This site on a RelE/StbE-family mRNA interferase toxin from Verrucomicrobiota, part of a type II toxin-antitoxin system, poses a problem of mixed chemistry. The starting binder is an antibody Fv, written here as HC (the VH) and LC (the VL), each numbered sequentially along the chain shown. Residues with an HC or LC prefix belong to the binder; those without one belong to the target.

Target: MSQATEIYSREFDSVFLKLPPRIRELVEAKIRDLGSHLADFPHRRLKGRSEYRLRAGDYRIIYEFDRARNILYLIAIGHRREVYR
Starting binder: VH: EVQLQESGPSLVKPSQTLSLTCSVTGDSITEDYWSWIRKFPGNKLEYMGYIDTSGDTDYHPSLKSRISITRDTSKNQYYLQLNSVTTEDTATYYCARNGLDYWGQGTSVTVSS VL: DIVLTQSPATLSVTPGDSVSLSCRASQSIQDFLHWYQQKSHESPRLLIKYSSQLESGIPSRFSGSGSGTDFTLSINSVETEDFGMYFCQQSDDVPYTFGGGTKLEIK

Modelled complex:
Amino acid sequence: MSQATEIYSREFDSVFLKLPPRIRELVEAKIRDLGSHLADFPHRRLKGRSEYRLRAGDYRIIYEFDRARNILYLIAIGHRREVYR
Amino acid sequence: EVQLQESGPSLVKPSQTLSLTCSVTGDSITEDYWSWIRKFPGNKLEYMGYIDTSGDTDYHPSLKSRISITRDTSKNQYYLQLNSVTTEDTATYYCARNGLDYWGQGTSVTVSS
Amino acid sequence: DIVLTQSPATLSVTPGDSVSLSCRASQSIQDFLHWYQQKSHESPRLLIKYSSQLESGIPSRFSGSGSGTDFTLSINSVETEDFGMYFCQQSDDVPYTFGGGTKLEIK
């Protein structure tokens, strides 16, 4: 499967760049895996919302995607107790 | 061509652990997500859970306390363990690639004293 | 869990008839609805993915439509090999869930 085009929000980047290096590596690996399986990935939708969440250790990545265009939108990231809006 | 084959016991006693093996050929289990699904008498299908490319798992909430999905990448196999079974766990068990496009032939498991 | 309700439970037809099978979701699942056929003593076979995308190797007499909550599998001119069970399945959220099935049987 081809890798999805990844589009990052400013909110995502501002938090991501402050994370410890080990956590950034884990997050990058999870996003790459999601982006290589976008159509068949077992997406977990946030209740009552259009966005999805991806677990990376104690962190959660909030995303949306366009399956037809193979695009992954990285919206937000944060600790599991703090990231939900 | 991806092929999956279930193996394991056809009869398990209540309170014991059900253990099944899925043998995969034509794909490496580290390259995809792999699932277990079961079909109860009466044609009800239930998605039980999956193991991802890194070996992490996620399970149906009703099974989370009793289920374990694991793998052995050197054998290209993944496994289902279901603890503390009851007669309500009697079903045909299928392994499948997580897109649910390739399924094993299924193995019938009866839980009975 | 997202509940999928299939109707009718049983559909009796003569080969050559055209039929439609219904699947309704308890909440919007966009187009994340897939259709399977299962014949006696066989594993489920994927027919249609994402509401309307015909899987490779599936005859063109099968088609799917719908989005949101209401979905339809259509079979144009049923053939004798088409009799069996049909299930819908959603992938909008985990756990994936299946409908209760429609049995397509010969009249």
């Amino acid at each position: 499967m081809s890798q999805a085009t990844e589009i990052y929000s400013r909110e995502f980047d501002s938090v991501f760049l402050k994370l410890p290096p080990r956590i950034r590596e884990l997050v990058e690996a999870k996003i790459r895996d999601l982006g290589s399986h976008l159509a068949d990935f077992p997406h977990r939708r946030l209740k009552g919302r259009s966005e999805y969440r991806l677990r990376a250790g104690d962190y959660r990545i909030i995303y949306e995607f366009d399956r037809a265009r193979n695009i992954l939108y990285l919206i937000a990231i944060g600790h599991r107790r703090e990231v939900y809006r | 061509e991806v092929q999956l084959q279930e193996s394991g016991p056809s009869l398990v006693k209540p309170s014991q652990t059900l253990s099944l093996t899925c043998s995969v050929t034509g794909d490496s289990i580290t390259e995809d997500y792999w699932s277990w699904i079961r079909k109860f008498p009466g044609n009800k299908l239930e998605y039980m859970g999956y193991i991802d490319t890194s070996g992490d798992t996620d399970y149906h909430p009703s099974l989370k306390s009793r289920i374990s999905i694991t793998r052995d990448t050197s054998k290209n196999q993944y496994y289902l363990q279901l603890n503390s079974v009851t007669t309500e766990d009697t079903a045909t068990y299928y392994c499948a690639r997580n897109g649910l496009d390739y399924w094993g032939q299924g193995t019938s498991v009866t839980v009975s004293s | 869990d997202i509940v999928l309700t299939q109707s009718p439970a049983t559909l009796s037809v003569t080969p050559g008839d055209s039929v439609s099978l219904s699947c309704r979701a308890s909440q919007s699942i966009q187009d994340f609805l897939h259709w399977y056929q299962q014949k006696s003593h066989e594993s489920p076979r994927l027919l249609i993915k994402y509401s309307s995308q015909l899987e490779s190797g599936i005859p063109s007499r099968f088609s799917g439509s719908g989005s949101g909550t209401d979905f339809t599998l259509s079979i144009n001119s049923v053939e004798t090999e088409d009799f069996g069970m049909y299930f819908c399945q959603q992938s909008d959220d985990v756990p994936y869930t299946f409908g209760g099935g429609t049995k397509l049987e010969i009249k």

The surface is crowded with positive charge: K30, R44, R45, R55 and R67, with H37 and H43 nearby. Set among these are two acids, D33 and D40, and a small nonpolar patch around F41 and P42, with Y52 and F65 further along. A binder has to answer the charges without wasting the greasy patch, and each side chain has to suit its own neighbors. The starting design meets the patch with tyrosines, HC Y33 and HC Y50 among them, and faces the basic residues with aspartates from both chains.

Every structure and every binding effect below is computed, not observed, and whether any of these designs really binds is unknown.

The first round combines HC D32S + HC Y50R + LC Y50N. Predicted binding after this trio is far weaker, and the current lead stays as it is. In the lead, HC D32 only grazes H37, HC Y50 packs against P42, and LC Y50 hydrogen-bonds to the backbone of A39 while lying against R67. With the mutations in place, the model gives no trustworthy placement for any of the three. Losing two tyrosine rings at once probably costs contact area, but the round cannot say which mutation does the damage.

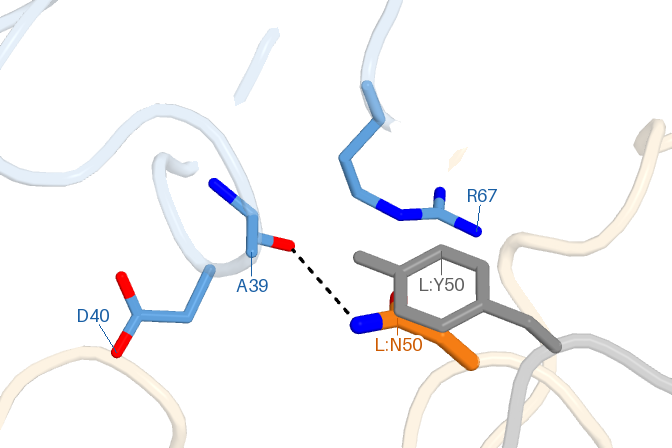
LC Y50N beside A39, D40 and R67, with the old side chain in gray, the new one in orange and the target's residues in blue. These views use one predicted model apiece and draw its polar contacts as dashes; only those that persist from model to model count as bonds in the text.

Next comes HC D52Y, in CDR-H2. Carrying it, the binder is predicted to form an interaction with the target that roughly matches that of the current lead, so the mutation is not carried forward. HC D52 makes a salt bridge with K30. The tyrosine gives that up and packs on F41 and P42 instead, while HC Y33 picks up packing on H37. The likely reading is an even trade, with aromatic contact making up for a lost charge pair.

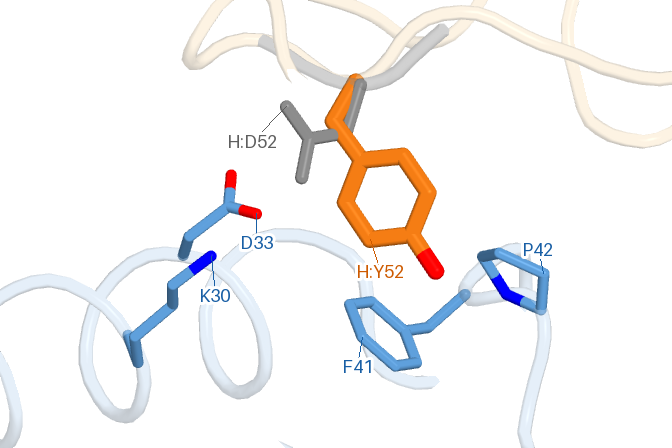
HC D52Y, shown with K30, D33, F41 and P42.

The third round tries LC Q53T, in CDR-L2. If the binder takes on this mutation, its engagement with the target will likely be preserved, about level with the lead, which remains unchanged. LC Q53 only brushes R67, and the shorter threonine keeps no lasting contact. Elsewhere, HC T53 no longer packs on D33 and HC T57 loses its backbone hydrogen bond to R55, yet the prediction hardly moves. A side chain that contributes so little probably leaves little to lose.

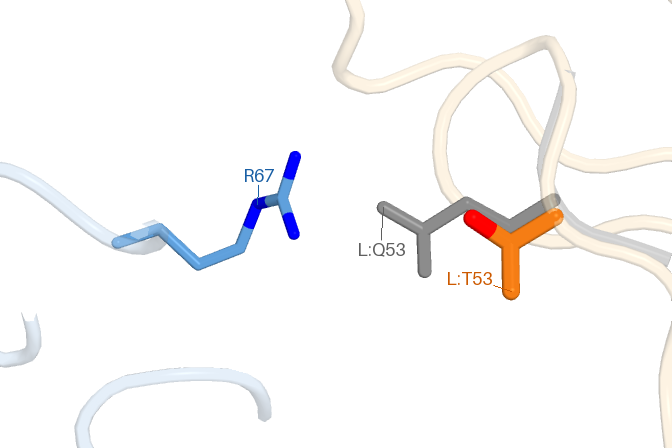
LC Q53T and its neighbor R67.

HC G99Y + LC Y50W + LC Y96Q go in together. Predicted effect on affinity: strongly detrimental, and the lead stands. Before the change, HC G99 sits at the edge of D40, LC Y50 holds the A39 backbone and packs on R67, and LC Y96 packs on P42. Afterward none of the three has a dependable position in the model. Putting a large ring where glycine had no side chain may crowd the loop, but the contacts cannot separate that from the other two changes.

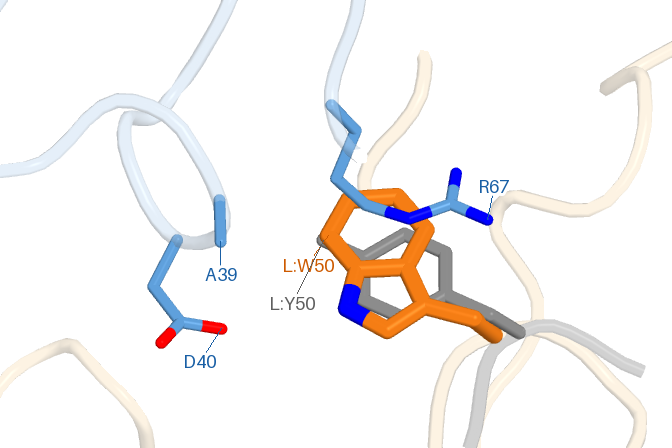
LC Y50W, with A39, D40 and R67 drawn.

The next round is HC E31D + HC D52L + LC Y50R. Under this combination, predicted binding to the target is worse, and the lead is kept. HC D31 preserves the backbone hydrogen bond to H37 that HC E31 made. HC L52 swaps the K30 salt bridge for packing on F41 and P42. LC R50 still packs on R67 but loses the hydrogen bond to the A39 backbone and brings one positive charge up to another. HC Y33 gains a hydrogen bond and packing on H37, and LC F32 gains packing on R67, while the LC D31 salt bridge with R67 and the HC T53 packing on D33 disappear. Repulsion between LC R50 and R67 is a plausible contributor, though the mutations are not tested apart.

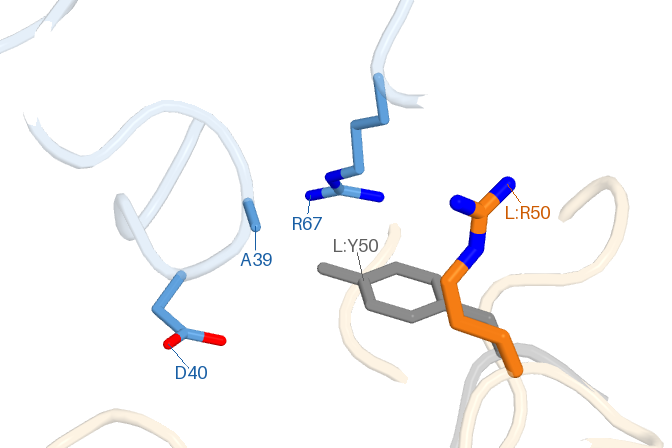
LC Y50R facing A39, D40 and R67.

HC Y50S now tests the heavy-chain tyrosine alone. Here's what it is predicted to do to this binder: it lowers affinity, plainly, so the lead keeps HC Y50. The tyrosine packs on P42; the serine scarcely reaches it. HC Y33 gains packing on H37, but HC D52 now lies near D33, acid beside acid. The simplest inference is that a small polar side chain cannot replace the ring's cover over the proline.

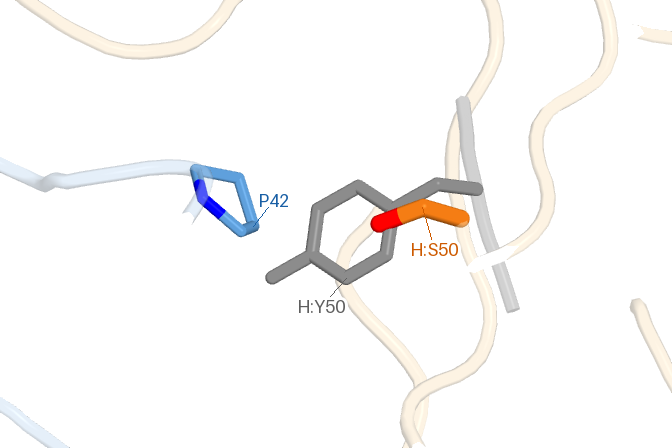
HC Y50S at P42.

The same position then receives a long, charged side chain, HC Y50K. Predicted binding after this mutation is far weaker, and the lead is again unchanged. The packing on P42 is gone, and the model offers no reliable position for the lysine. Adding positive charge to a surface already rich in it probably hurts, on top of the lost ring.

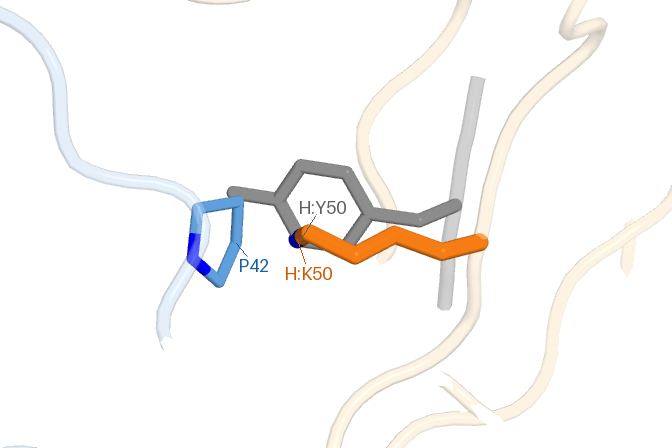
HC Y50K at P42.

LC Y96L changes an aromatic residue in CDR-L3. Carrying it, the binder is predicted to hold the target about as well as the current lead does, and the mutation is not kept. LC Y96 packs on P42, whereas the leucine shows no lasting contact. Around it, HC Y33 gains packing on H37 and HC N98 packs on D40, although HC D52 again comes close to D33. Those new contacts may offset the lost one, which would make this ring less critical than HC Y50.

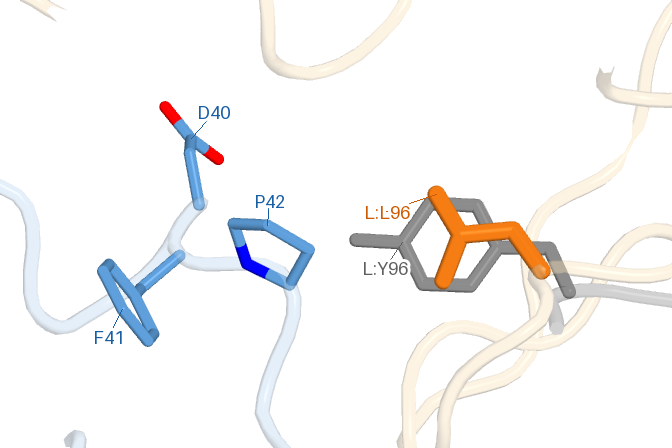
LC Y96L, with D40, F41 and P42.

LC Y50F removes a single hydroxyl from CDR-L2. If the binder takes on this mutation, its engagement with the target will likely be enhanced, and LC F50 enters the lead. The hydrogen bond to the A39 backbone is lost, but the ring stays packed on R67 and now packs on A39 too, while LC F32 also comes to rest on R67. The inference is that at this spot the aromatic face matters more than the hydroxyl.

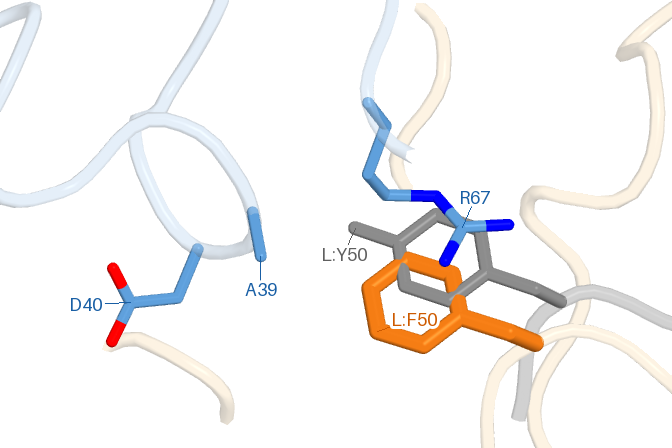
LC Y50F against A39, D40 and R67.

Against this new lead, HC N98I is tried in CDR-H3. Predicted effect on affinity: essentially none, so HC N98 stays. The asparagine hydrogen-bonds to the backbone of D40; the isoleucine packs on D40 and P42 instead, and LC Y96 gains a hydrogen bond to the D40 backbone. A polar contact appears to be exchanged for a nonpolar one of similar worth.

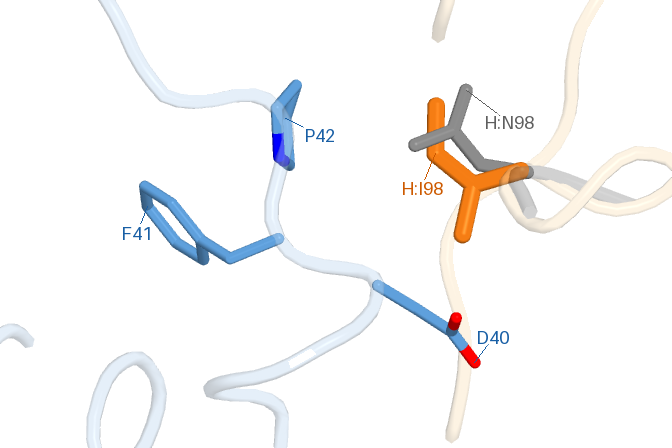
HC N98I near D40, F41 and P42.

LC V94I makes a small aliphatic side chain slightly larger. Under this mutation, predicted binding to the target is better, and LC I94 joins LC F50 in the lead. LC V94 packs on P42, H43 and R44, and its backbone pairs with that of H43. The isoleucine keeps the backbone pairing and the packing on H43 and R44, though packing on P42 is no longer seen. Extra nonpolar bulk may help, but the listed contacts do not clearly account for the gain.

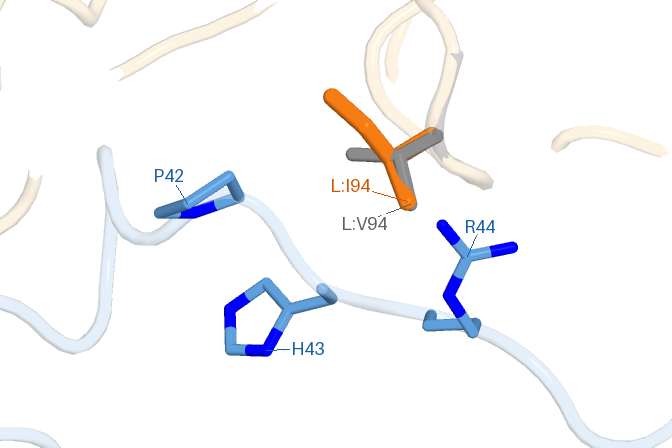
LC V94I among P42, H43 and R44.

HC N98I returns, now as HC T57A + HC N98I + LC F32L. Here's what the trio is predicted to do to this binder: it raises affinity, and all three mutations are carried forward. HC T57 gives up its backbone hydrogen bond to R55, and the alanine makes no steady contact. HC N98, which only skims D40 and P42 in this lead, becomes an isoleucine packed on both. LC F32 leaves its packing on F65 for a leucine that lightly touches Y52, F65 and R67. HC S54 and HC D56 both lose their contacts with K30, but HC D32 no longer sits close to the like-charged D40. Firmer nonpolar contact from HC I98 may help; alone, on an earlier lead, it changed little, so the gain belongs to the set.

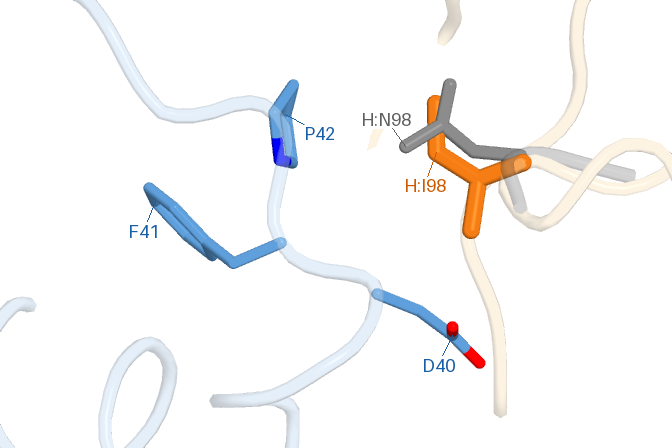
HC N98I, with D40, F41 and P42.

HC Y50A trims the tyrosine to almost nothing. Predicted binding after it is far weaker, and the lead is retained. The alanine has no steady contact with the target, and although LC Y96 now packs on P42, that does not rescue the prediction. As with the serine and lysine, the missing ring is the likeliest cause.

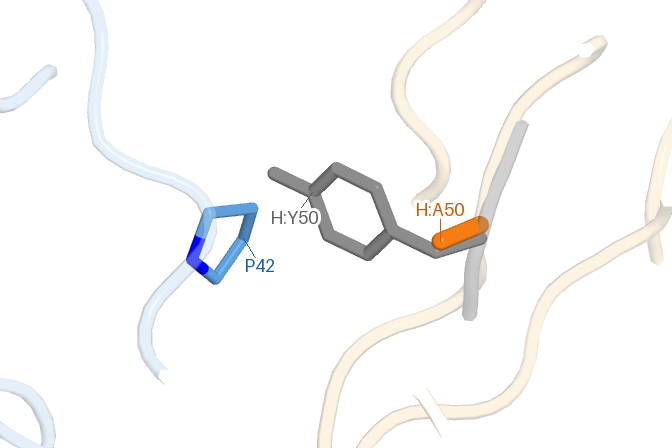
HC Y50A at P42.

LC D93K reverses a charge in CDR-L3. Carrying it, the binder is predicted to form a far weaker interaction with the target than the current lead, which stands. LC D93 packs on R45 and hydrogen-bonds to its backbone; the lysine has no believable placement in the model. Positive charge brought up to R45 is probably repelled.

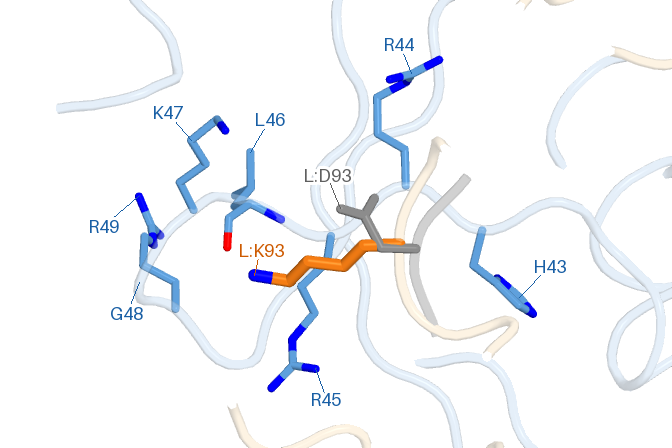
LC D93K laid onto the earlier design's pose, near H43, R44, R45 and the residues that follow.

HC I98G + LC Q30S + LC F50Y revisit two mutated positions and add a new one. If the binder takes on all three, its engagement with the target will likely be severely impaired, so none is kept. HC G98 merely grazes D40 where the isoleucine packed on D40 and P42. LC S30 loses the hydrogen bond to Y52. LC Y50 regains its hydrogen bond to the A39 backbone and still packs on A39 and R67. HC D56 recovers its salt bridge with K30 and LC Y96 packs on P42, while HC D32 again nears D40. Lost side-chain reach at HC 98 and LC 30 may explain the drop, but the shares cannot be divided.

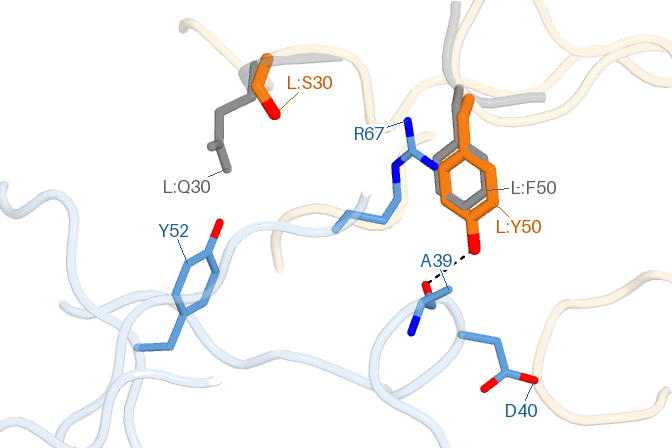
LC F50Y and LC Q30S, with A39, D40, Y52 and R67.

LC D92S takes a negative charge out of CDR-L3. Predicted effect on affinity: strongly detrimental, and the lead is unchanged. LC D92 forms a salt bridge with R45, hydrogen-bonds to Y52 and packs on both. The serine keeps hydrogen bonds to R45 and Y52 but not the charge pairing or the packing, and LC Q30 loses its own hydrogen bond to Y52. New packing by LC L32 on R67 and LC Y96 on P42 does not compensate. Loss of the acid opposite R45 is the probable reason.

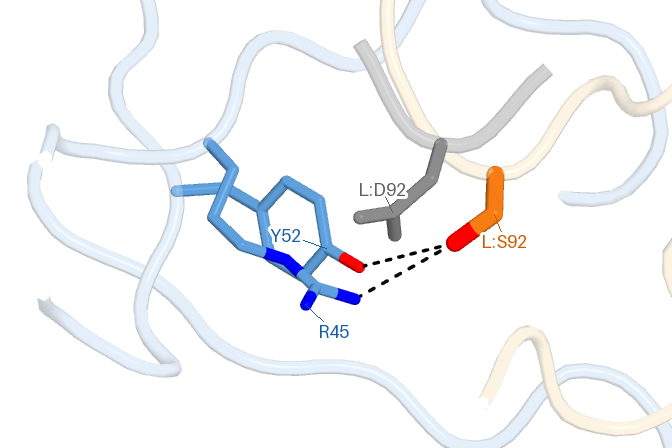
LC D92S beside R45 and Y52.

The overall best is therefore the lead carrying LC Y50F, LC V94I, HC T57A, HC N98I and LC F32L, predicted to bind far better than the starting design.

Final binder: VH: EVQLQESGPSLVKPSQTLSLTCSVTGDSITEDYWSWIRKFPGNKLEYMGYIDTSGDADYHPSLKSRISITRDTSKNQYYLQLNSVTTEDTATYYCARIGLDYWGQGTSVTVSS VL: DIVLTQSPATLSVTPGDSVSLSCRASQSIQDLLHWYQQKSHESPRLLIKFSSQLESGIPSRFSGSGSGTDFTLSINSVETEDFGMYFCQQSDDIPYTFGGGTKLEIK

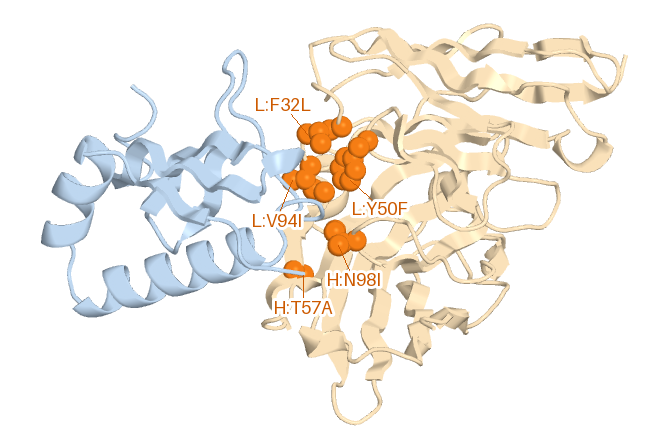
The whole final complex, target in pale blue and binder in pale orange, with the side chains that differ from the start as orange spheres.

For this target, the predictions favor a binder that keeps an aromatic ring over P42 at HC 50: serine, alanine and lysine all weaken the modelled binding there, and arginine fails as part of a group. At LC 50 they favor a flat ring against A39 and R67, with phenylalanine ahead of tyrosine when tested alone; asparagine, arginine and tryptophan appear only in losing combinations. LC 92 and LC 93 look best as aspartates facing R45, where losing the acid at one or reversing the charge at the other is costly. LC 94 favors isoleucine over valine, and HC 98 can be nonpolar, though its benefit is seen only alongside other changes. HC Y33 on D33, F41 and P42, HC D58 with R44, and LC D31 with R67 also persist in the final model, but no mutation tests them. HC 52, LC 53 and LC 96 tolerate the single changes tried. Above all, the predictions advise against adding positive charge near R45 or R67, and against shrinking the ring that covers P42.